# Shaping a minibinder against HipB

The target was the antitoxin HipB from *Escherichia coli*.

Target sequence: MMSFQKIYSPTQLANAMKLVRQQNGWTQSELAKKIGIKQATISNFENNPDNTTLTTFFKILQSLELSMTLCDAKNASPESTEQQNLEW

Starting binder: SEAVLIIAPPPTPPASEAERRRQEAEMIWRTYKVATRYPDTASPELRRLLEYLIRLFGDFAEGYERWRRRNQ

This is the structural model for those sequences.
Amino acid sequence: MMSFQKIYSPTQLANAMKLVRQQNGWTQSELAKKIGIKQATISNFENNPDNTTLTTFFKILQSLELSMTLCDAKNASPESTEQQNLEW
Amino acid sequence: SEAVLIIAPPPTPPASEAERRRQEAEMIWRTYKVATRYPDTASPELRRLLEYLIRLFGDFAEGYERWRRRNQ
Repeated sequence: MMSFQKIYSPTQLANAMKLVRQQNGWTQSELAKKIGIKQATISNFENNPDNTTLTTFFKILQSLELSMTLCDAKNASPESTEQQNLEW
Repeated sequence: SEAVLIIAPPPTPPASEAERRRQEAEMIWRTYKVATRYPDTASPELRRLLEYLIRLFGDFAEGYERWRRRNQ
């Protein structure tokens, strides 16, 4: 079960994604094989996300079966990603 | 209150690769819009994250916006 996490840095983002991988019991090699990239690419992302390309980021996100939303906090909910989550 | 980044399974799982690509493009575009329009009063931690997202998504988001305008 996914838990809500406040993410404040690229390192925290990478750590949150690593935790999802670990909670599902997936190895870096299994994910790499699934999405057609090298295991080292996933390892590098998890340990040093600052230089990650958009393509690599989305392949990893896809392999984890996740999406990402930047929400206005007044509409944010851990249980909901409905269309109420952006305000400007 | 400040914006929050949420990582979760998509509320509407894509039924096709084309729909997945569309969902990804919209996610990038909406994230970039929020990040670039966010007030300068954001906490230092949130600002660092927003700057990262702007860097990560920027070239795609600007190209996608131009494409959308041409295809309206």

All structures here were modelled, and all binding outcomes were predicted from them rather than measured.

## The binder's strand and two helices

The first mutant combined V4L, M27Q, L46Q and Y52F. Binder Val4 had touched target Lys6, Met27 target Phe58, Leu61 and Met68, and Tyr52 target Pro10 and Asp50, while Leu46 grazed target Tyr8. Set against the start, the mutant was predicted to perform slightly better, and it was carried forward. Leu4 reached target Tyr8 and Ala73, Gln27 hydrogen-bonded to the target's Met68 backbone, and Phe52 traded a hydrogen bond to target Pro49 for contact with target Thr52. Any of these could have helped.

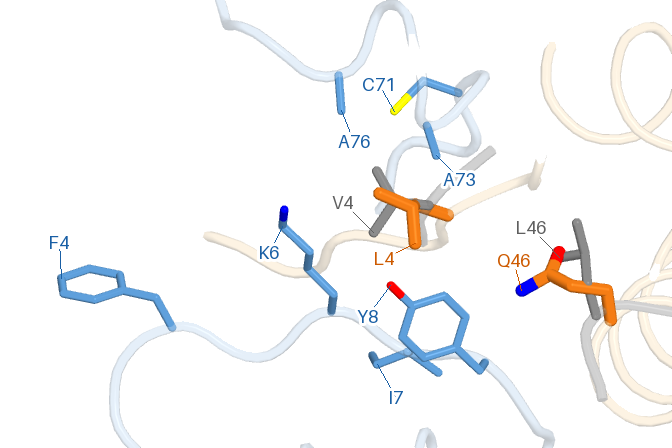
V4L and L46Q near target Lys6, Tyr8 and Ala73, with old side chains gray, new ones orange and target residues blue. In every panel, a dashed line is a polar contact in that particular model; the discussion ignores those that don't recur across predictions.

Next came L56S and R68V. Binder Leu56 had rested against target Thr52, Thr53, Leu54 and Phe57, while binder Arg68 had no lasting contact. As I saw it, the pair was a large loss for predicted binding. No reliable complex emerged, probably because a small, polar serine could not cover leucine's partly hydrophobic patch.

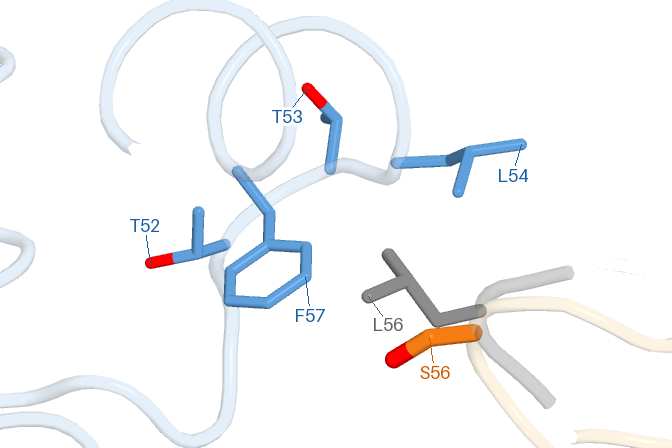
L56S with target Thr52, Thr53, Leu54 and Phe57.

T12S and V34I changed a binder loop residue outside the interface and a valine lying on target Leu70. Here the replacements kept predicted binding steady and were not retained. Ile34 met the same leucine, so its extra carbon apparently added little.

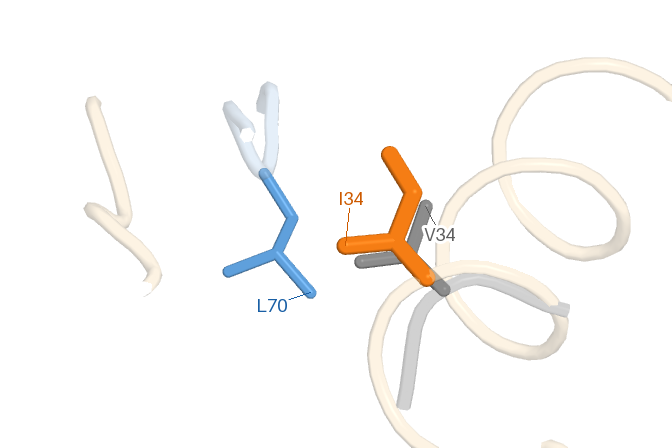
V34I beside target Leu70.

The same pair was then joined by E24Q and P39L. Binder Glu24 had touched target Phe58, and binder Pro39 had no regular partner. Seemingly, this mutant's computed affinity was about that of the best design so far, which stayed in place. Gln24 kept its partner and Ile34 also reached target Leu86, with no evident net benefit.

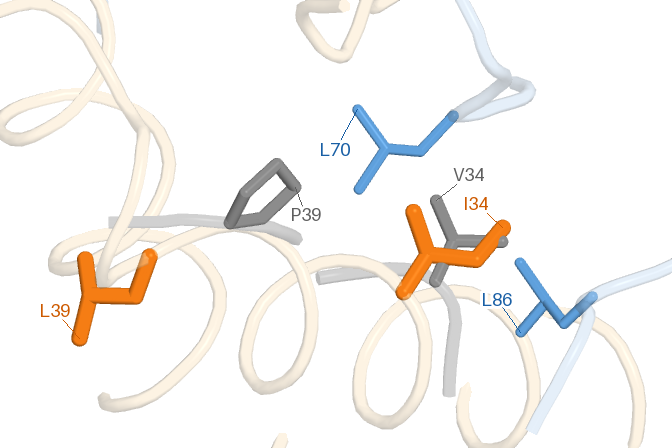
V34I and P39L with target Leu70 and Leu86.

Another mutant carried L4E, E24Q, W29Y and I54R. Binder Leu4 had touched target Lys6, Tyr8 and Ala73, whereas binder Trp29 and Ile54 lay outside the interface. Against the best design so far, the set was predicted to underperform slightly. Glu4 formed a salt bridge with target Lys6 and a hydrogen bond to target Tyr8. Exposed polar bonds compete with water, so these may have been worth little.

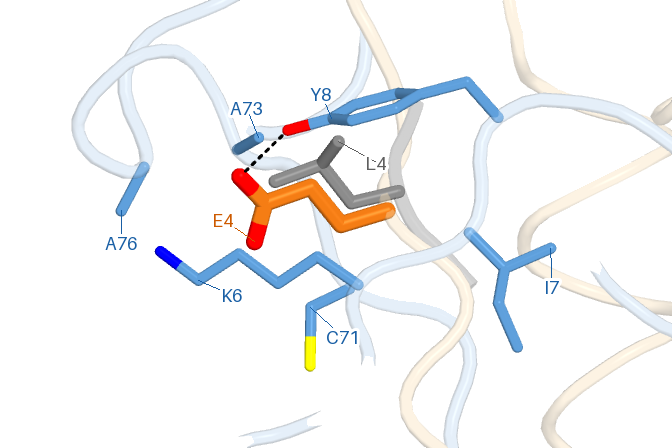
L4E with target Lys6, Tyr8 and Ala73.

L4V, A8L, R20T and K33W followed. Binder Ala8 had paired its backbone with target Ser67, binder Arg20 had touched target Gln62, and binder Lys33 had no stable partner. To my eye, this was a heavy loss for modelled binding. The binder could not be placed with confidence. Valine had served at position 4 originally, so crowding by Leu8 was a likelier, though unproven, cause.

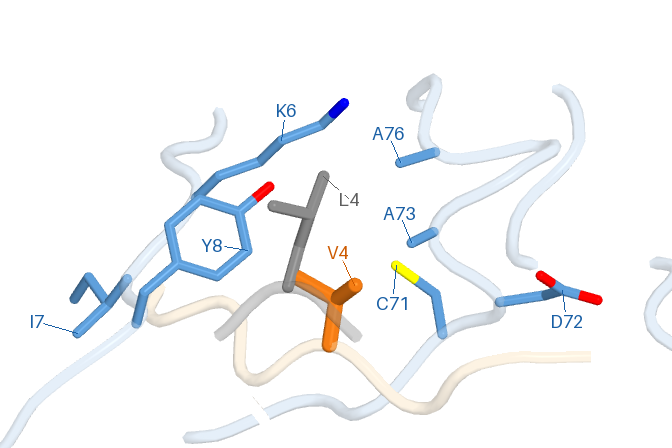
L4V with target Lys6, Tyr8 and Cys71.

## Along the target's strand and its flanking loops

P10Y, T31M, R48T and F57I were tried together. Binder Pro10 had touched target Leu66, Thr31 target Met68 and Leu70, and Arg48 target Asp50 through a salt bridge. Binder Phe57 had nestled among target Leu54, Phe57, Phe58 and Met68. Here predicted binding held level, and the set was not kept. Tyr10 gained a backbone hydrogen bond with target Glu65 and Met31 reached target Thr69, perhaps offsetting the lost salt bridge and the looser fit of Ile57.

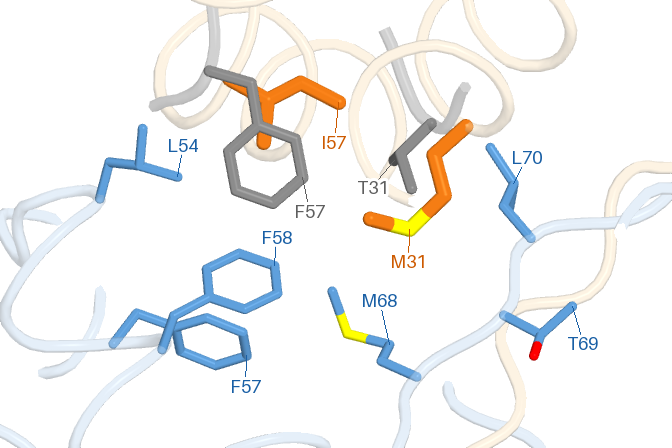
T31M and F57I with target Leu54, Phe58, Met68 and Leu70.

The next mutant held L5F, P9Q, E17T and F57I. Binder Leu5 had sat among target Ile7, Leu13, Met68 and Leu70, while binder Pro9 and Glu17 only brushed the target. Its predicted affinity appeared far lower than that of the best design so far, and no dependable structure resulted. Since F57I had been tolerated in different company, an oversized ring at position 5 was a plausible cause.

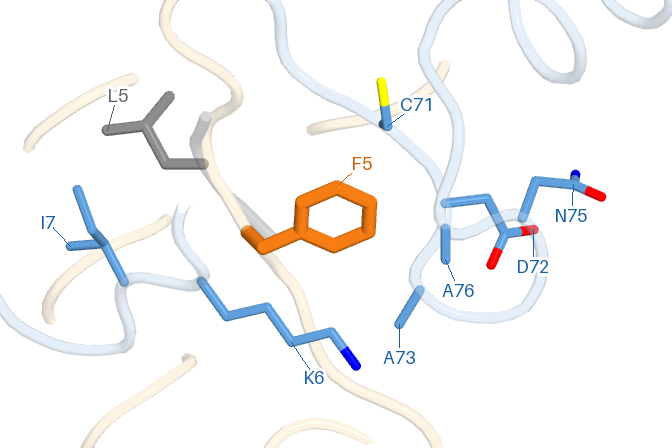
L5F with target Lys6, Ile7 and Cys71.

E24Q, W29Y, Y38L and P39L all fell in the binder's first helix, where Glu24 had leaned on target Phe58 and Tyr38 had skimmed target Asp72. This set outperformed the best design so far in the predictions and took its place. Leu38 settled against target Asp72, and binder Ile7 gained target Leu13 and Leu66. The other replacements had appeared earlier without a gain, which suggested Y38L mattered but did not isolate it.

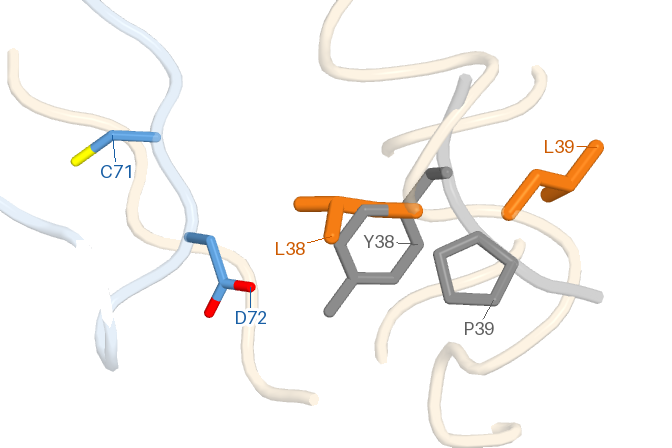
Y38L and P39L with target Cys71 and Asp72.

P10H, I28F, L38N and L50F were made on that background. Binder Pro10 had contacted target Leu66, Ile28 target Leu54 and Phe58, Leu38 target Asp72, and Leu50 target Leu70. I read the result as a non-event for predicted binding, and nothing was adopted. His10 bonded backbone to backbone with target Glu65, Asn38 hydrogen-bonded to target Asp72, and Phe28 kept its partners. Phe50 loosened, so small gains and losses may have cancelled.

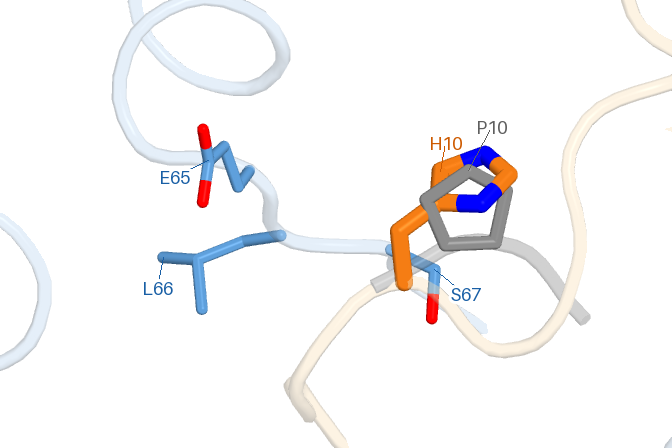
P10H with target Glu65, Leu66 and Ser67.

## The binder's loops

D40P and S43P replaced two residues between the binder's helices, neither in sustained contact with the target. Here the pair raised predicted binding slightly and was carried forward. The prolines also stayed clear of the target, though binder Glu2 gained packing against target Ala73. Proline restricts the backbone, so a stiffer loop may have helped position the helices.

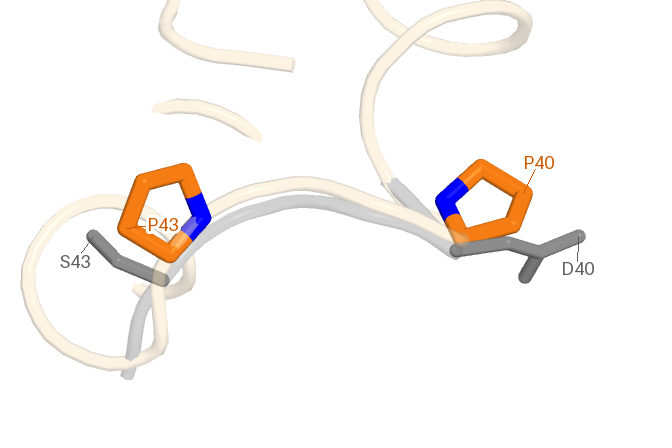
D40P and S43P, with no target residue near enough to draw.

P10N and L38Y altered the binder residues lying on target Leu66 and Asp72, respectively. Seemingly, the mutant's computed affinity was lower than that of the best design so far. Asn10 made the backbone bond to target Glu65 already seen in neutral mutants, while Tyr38 scarcely reached target Asp72. The returning tyrosine was therefore the likelier cause.

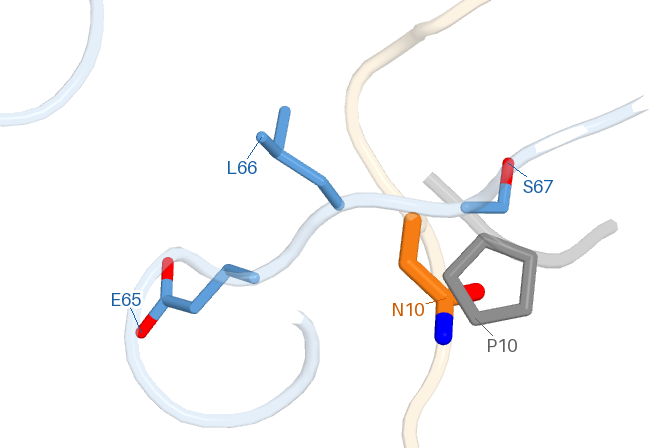
P10N with target Glu65, Leu66 and Ser67.

## Around target Pro10 and Met68

Q27D, V34N, L49I and F52L spanned both binder helices. Gln27 had engaged target Phe58 and Met68, Val34 target Leu70 and Cys71, Leu49 target Ile7 through Ser9, and Phe52 target Pro10, Asp50 and Thr52. The set was predicted to underperform the best design so far. Asn34 bonded to the target's Leu70 backbone and Ile49 added target Leu13, but Asp27 lost its hydrogen bond and Leu52 retained only target Pro10. The shorter side chains at 27 and 52 probably lacked reach.

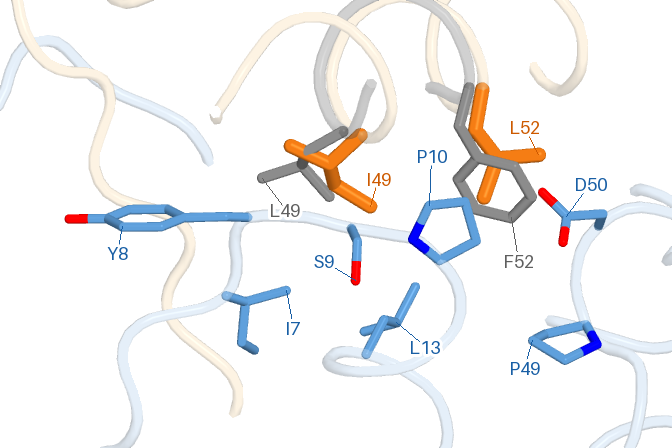
L49I and F52L with target Tyr8, Pro10, Leu13 and Asp50.

F52L recurred with A3L, A35F and L38Y. Binder Ala3 and Ala35 had both lightly touched target Leu70. In my view, this was a major loss for predicted binding. No trustworthy complex was available to explain it, although L38Y and F52L had each featured in a poorer mutant, and the alanine sites may have lacked room.

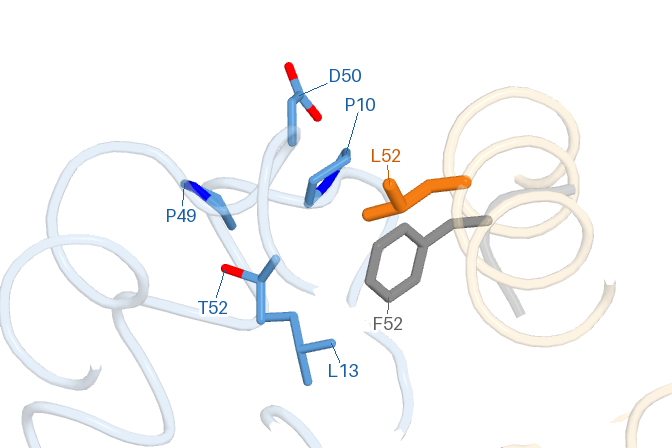
F52L with target Pro10, Asp50 and Thr52.

F52W came with L4E, E51A and W67Y. Binder Phe52 had covered target Pro10, Asp50 and Thr52, and Leu4 target Cys71, while binder Glu51 and Trp67 had no consistent partners. Here modelled binding stayed about the same, and the mutant was set aside. Glu4 kept the backbone bond to target Cys71, and Trp52 lay on target Pro10, Leu13 and Phe57, suggesting room for a larger ring.

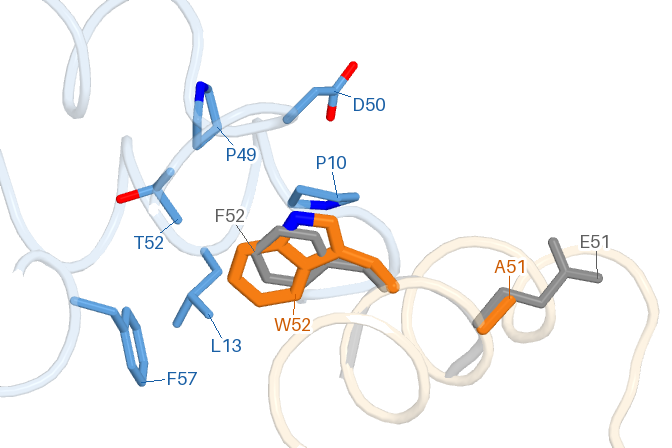
F52W and E51A with target Pro10, Leu13 and Phe57.

L4V, Q24E, Q27M and F52Y restored starting residues. Both binder glutamines had touched target Phe58, with Gln27 also bonding to the target's Met68 backbone. Predicted affinity appeared lower than for the best design so far. Met27 spread onto target Leu61 and Ser67 but lacked that bond, while Tyr52 bonded to the target's Pro49 backbone. Glutamine's bond may have been worth more than methionine's broader packing.

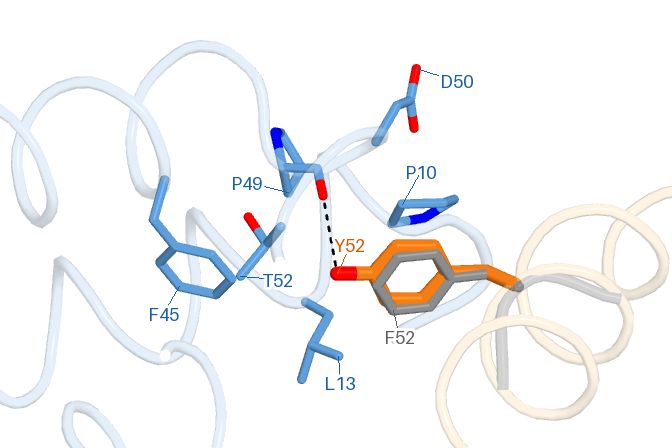
F52Y with target Pro10, Pro49 and Asp50.

Q24E, Q27M and F52Y were then combined with Y29W, at a binder position outside the interface. Compared with the best design so far, this set was predicted to fall slightly short. Met27 and Tyr52 behaved as before. The milder loss hinted that keeping Leu4 helped, although position 29 also differed.

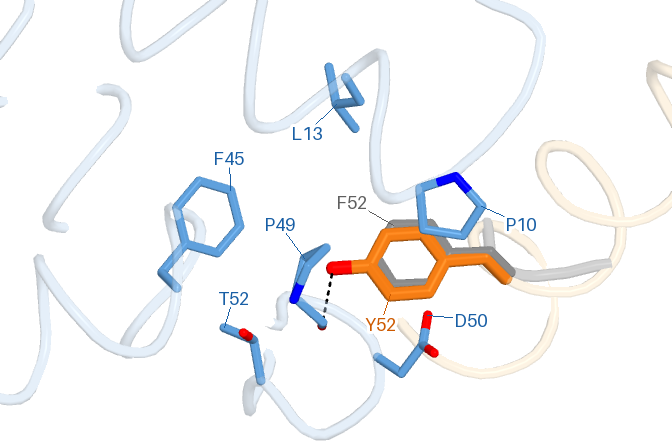
F52Y beside target Pro49, Asp50 and Thr52.

## Around target Ser67 and Thr69

I6S, A8N, R20Y and Q46L formed another mutant. Binder Ile6 and Ala8 had paired with target Thr69 and Ser67, while Arg20 touched target Gln62 and Gln46 target Tyr8. As I saw it, this was a loss for predicted binding. The pairing survived and Tyr20 gained a hydrogen bond to the target's Phe58 backbone, so these contacts did not explain the drop. Serine and asparagine may have made the strand less stable.

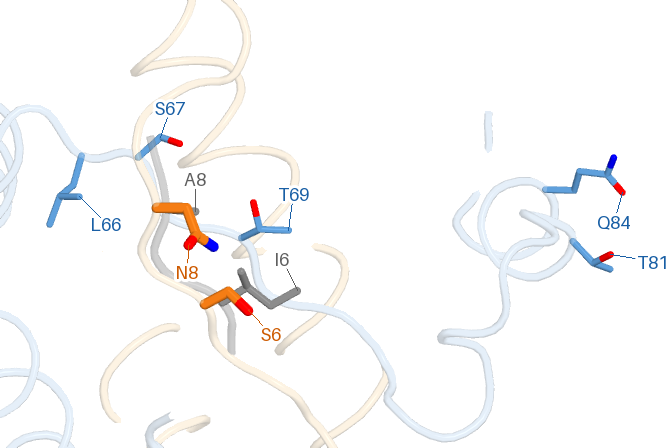
I6S and A8N with target Leu66, Ser67 and Thr69.

## The whole interface

The best design overall carried V4L, E24Q, M27Q, W29Y, Y38L, P39L, D40P, S43P, L46Q and Y52F, and was predicted to bind far better than the start.

Final binder: SEALLIIAPPPTPPASEAERRRQQAEQIYRTYKVATRLLPTAPPEQRRLLEFLIRLFGDFAEGYERWRRRNQ

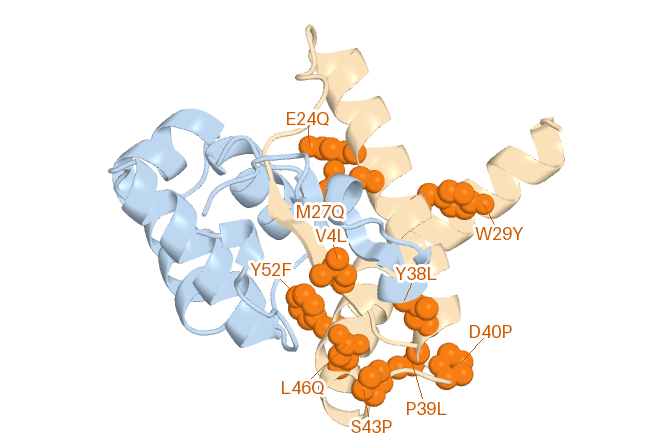
The final complex, with the target pale blue, the binder pale orange and side chains differing from the start as orange spheres.

The predictions favored a binder strand whose positions 4, 6 and 8 paired with target Cys71, Thr69 and Ser67, with binder Leu5 tucked against target Leu13, Met68 and Leu70. Hydrophobic binder residues Ile28, Leu56 and Phe57 covered the patch around target Leu54. The preferred binder also had a hydrogen-bonding glutamine at 27, leucine rather than tyrosine at 38, phenylalanine or tryptophan at 52, and prolines at 40 and 43.

Because replacements always came in groups, the warnings remained inferences. The predictions disfavored mutants with added bulk at binder positions 5, 8 or 35, serine at 6 or 56, or shorter side chains at 27 and 52. A new hydrogen bond or salt bridge was no guarantee of better predicted binding.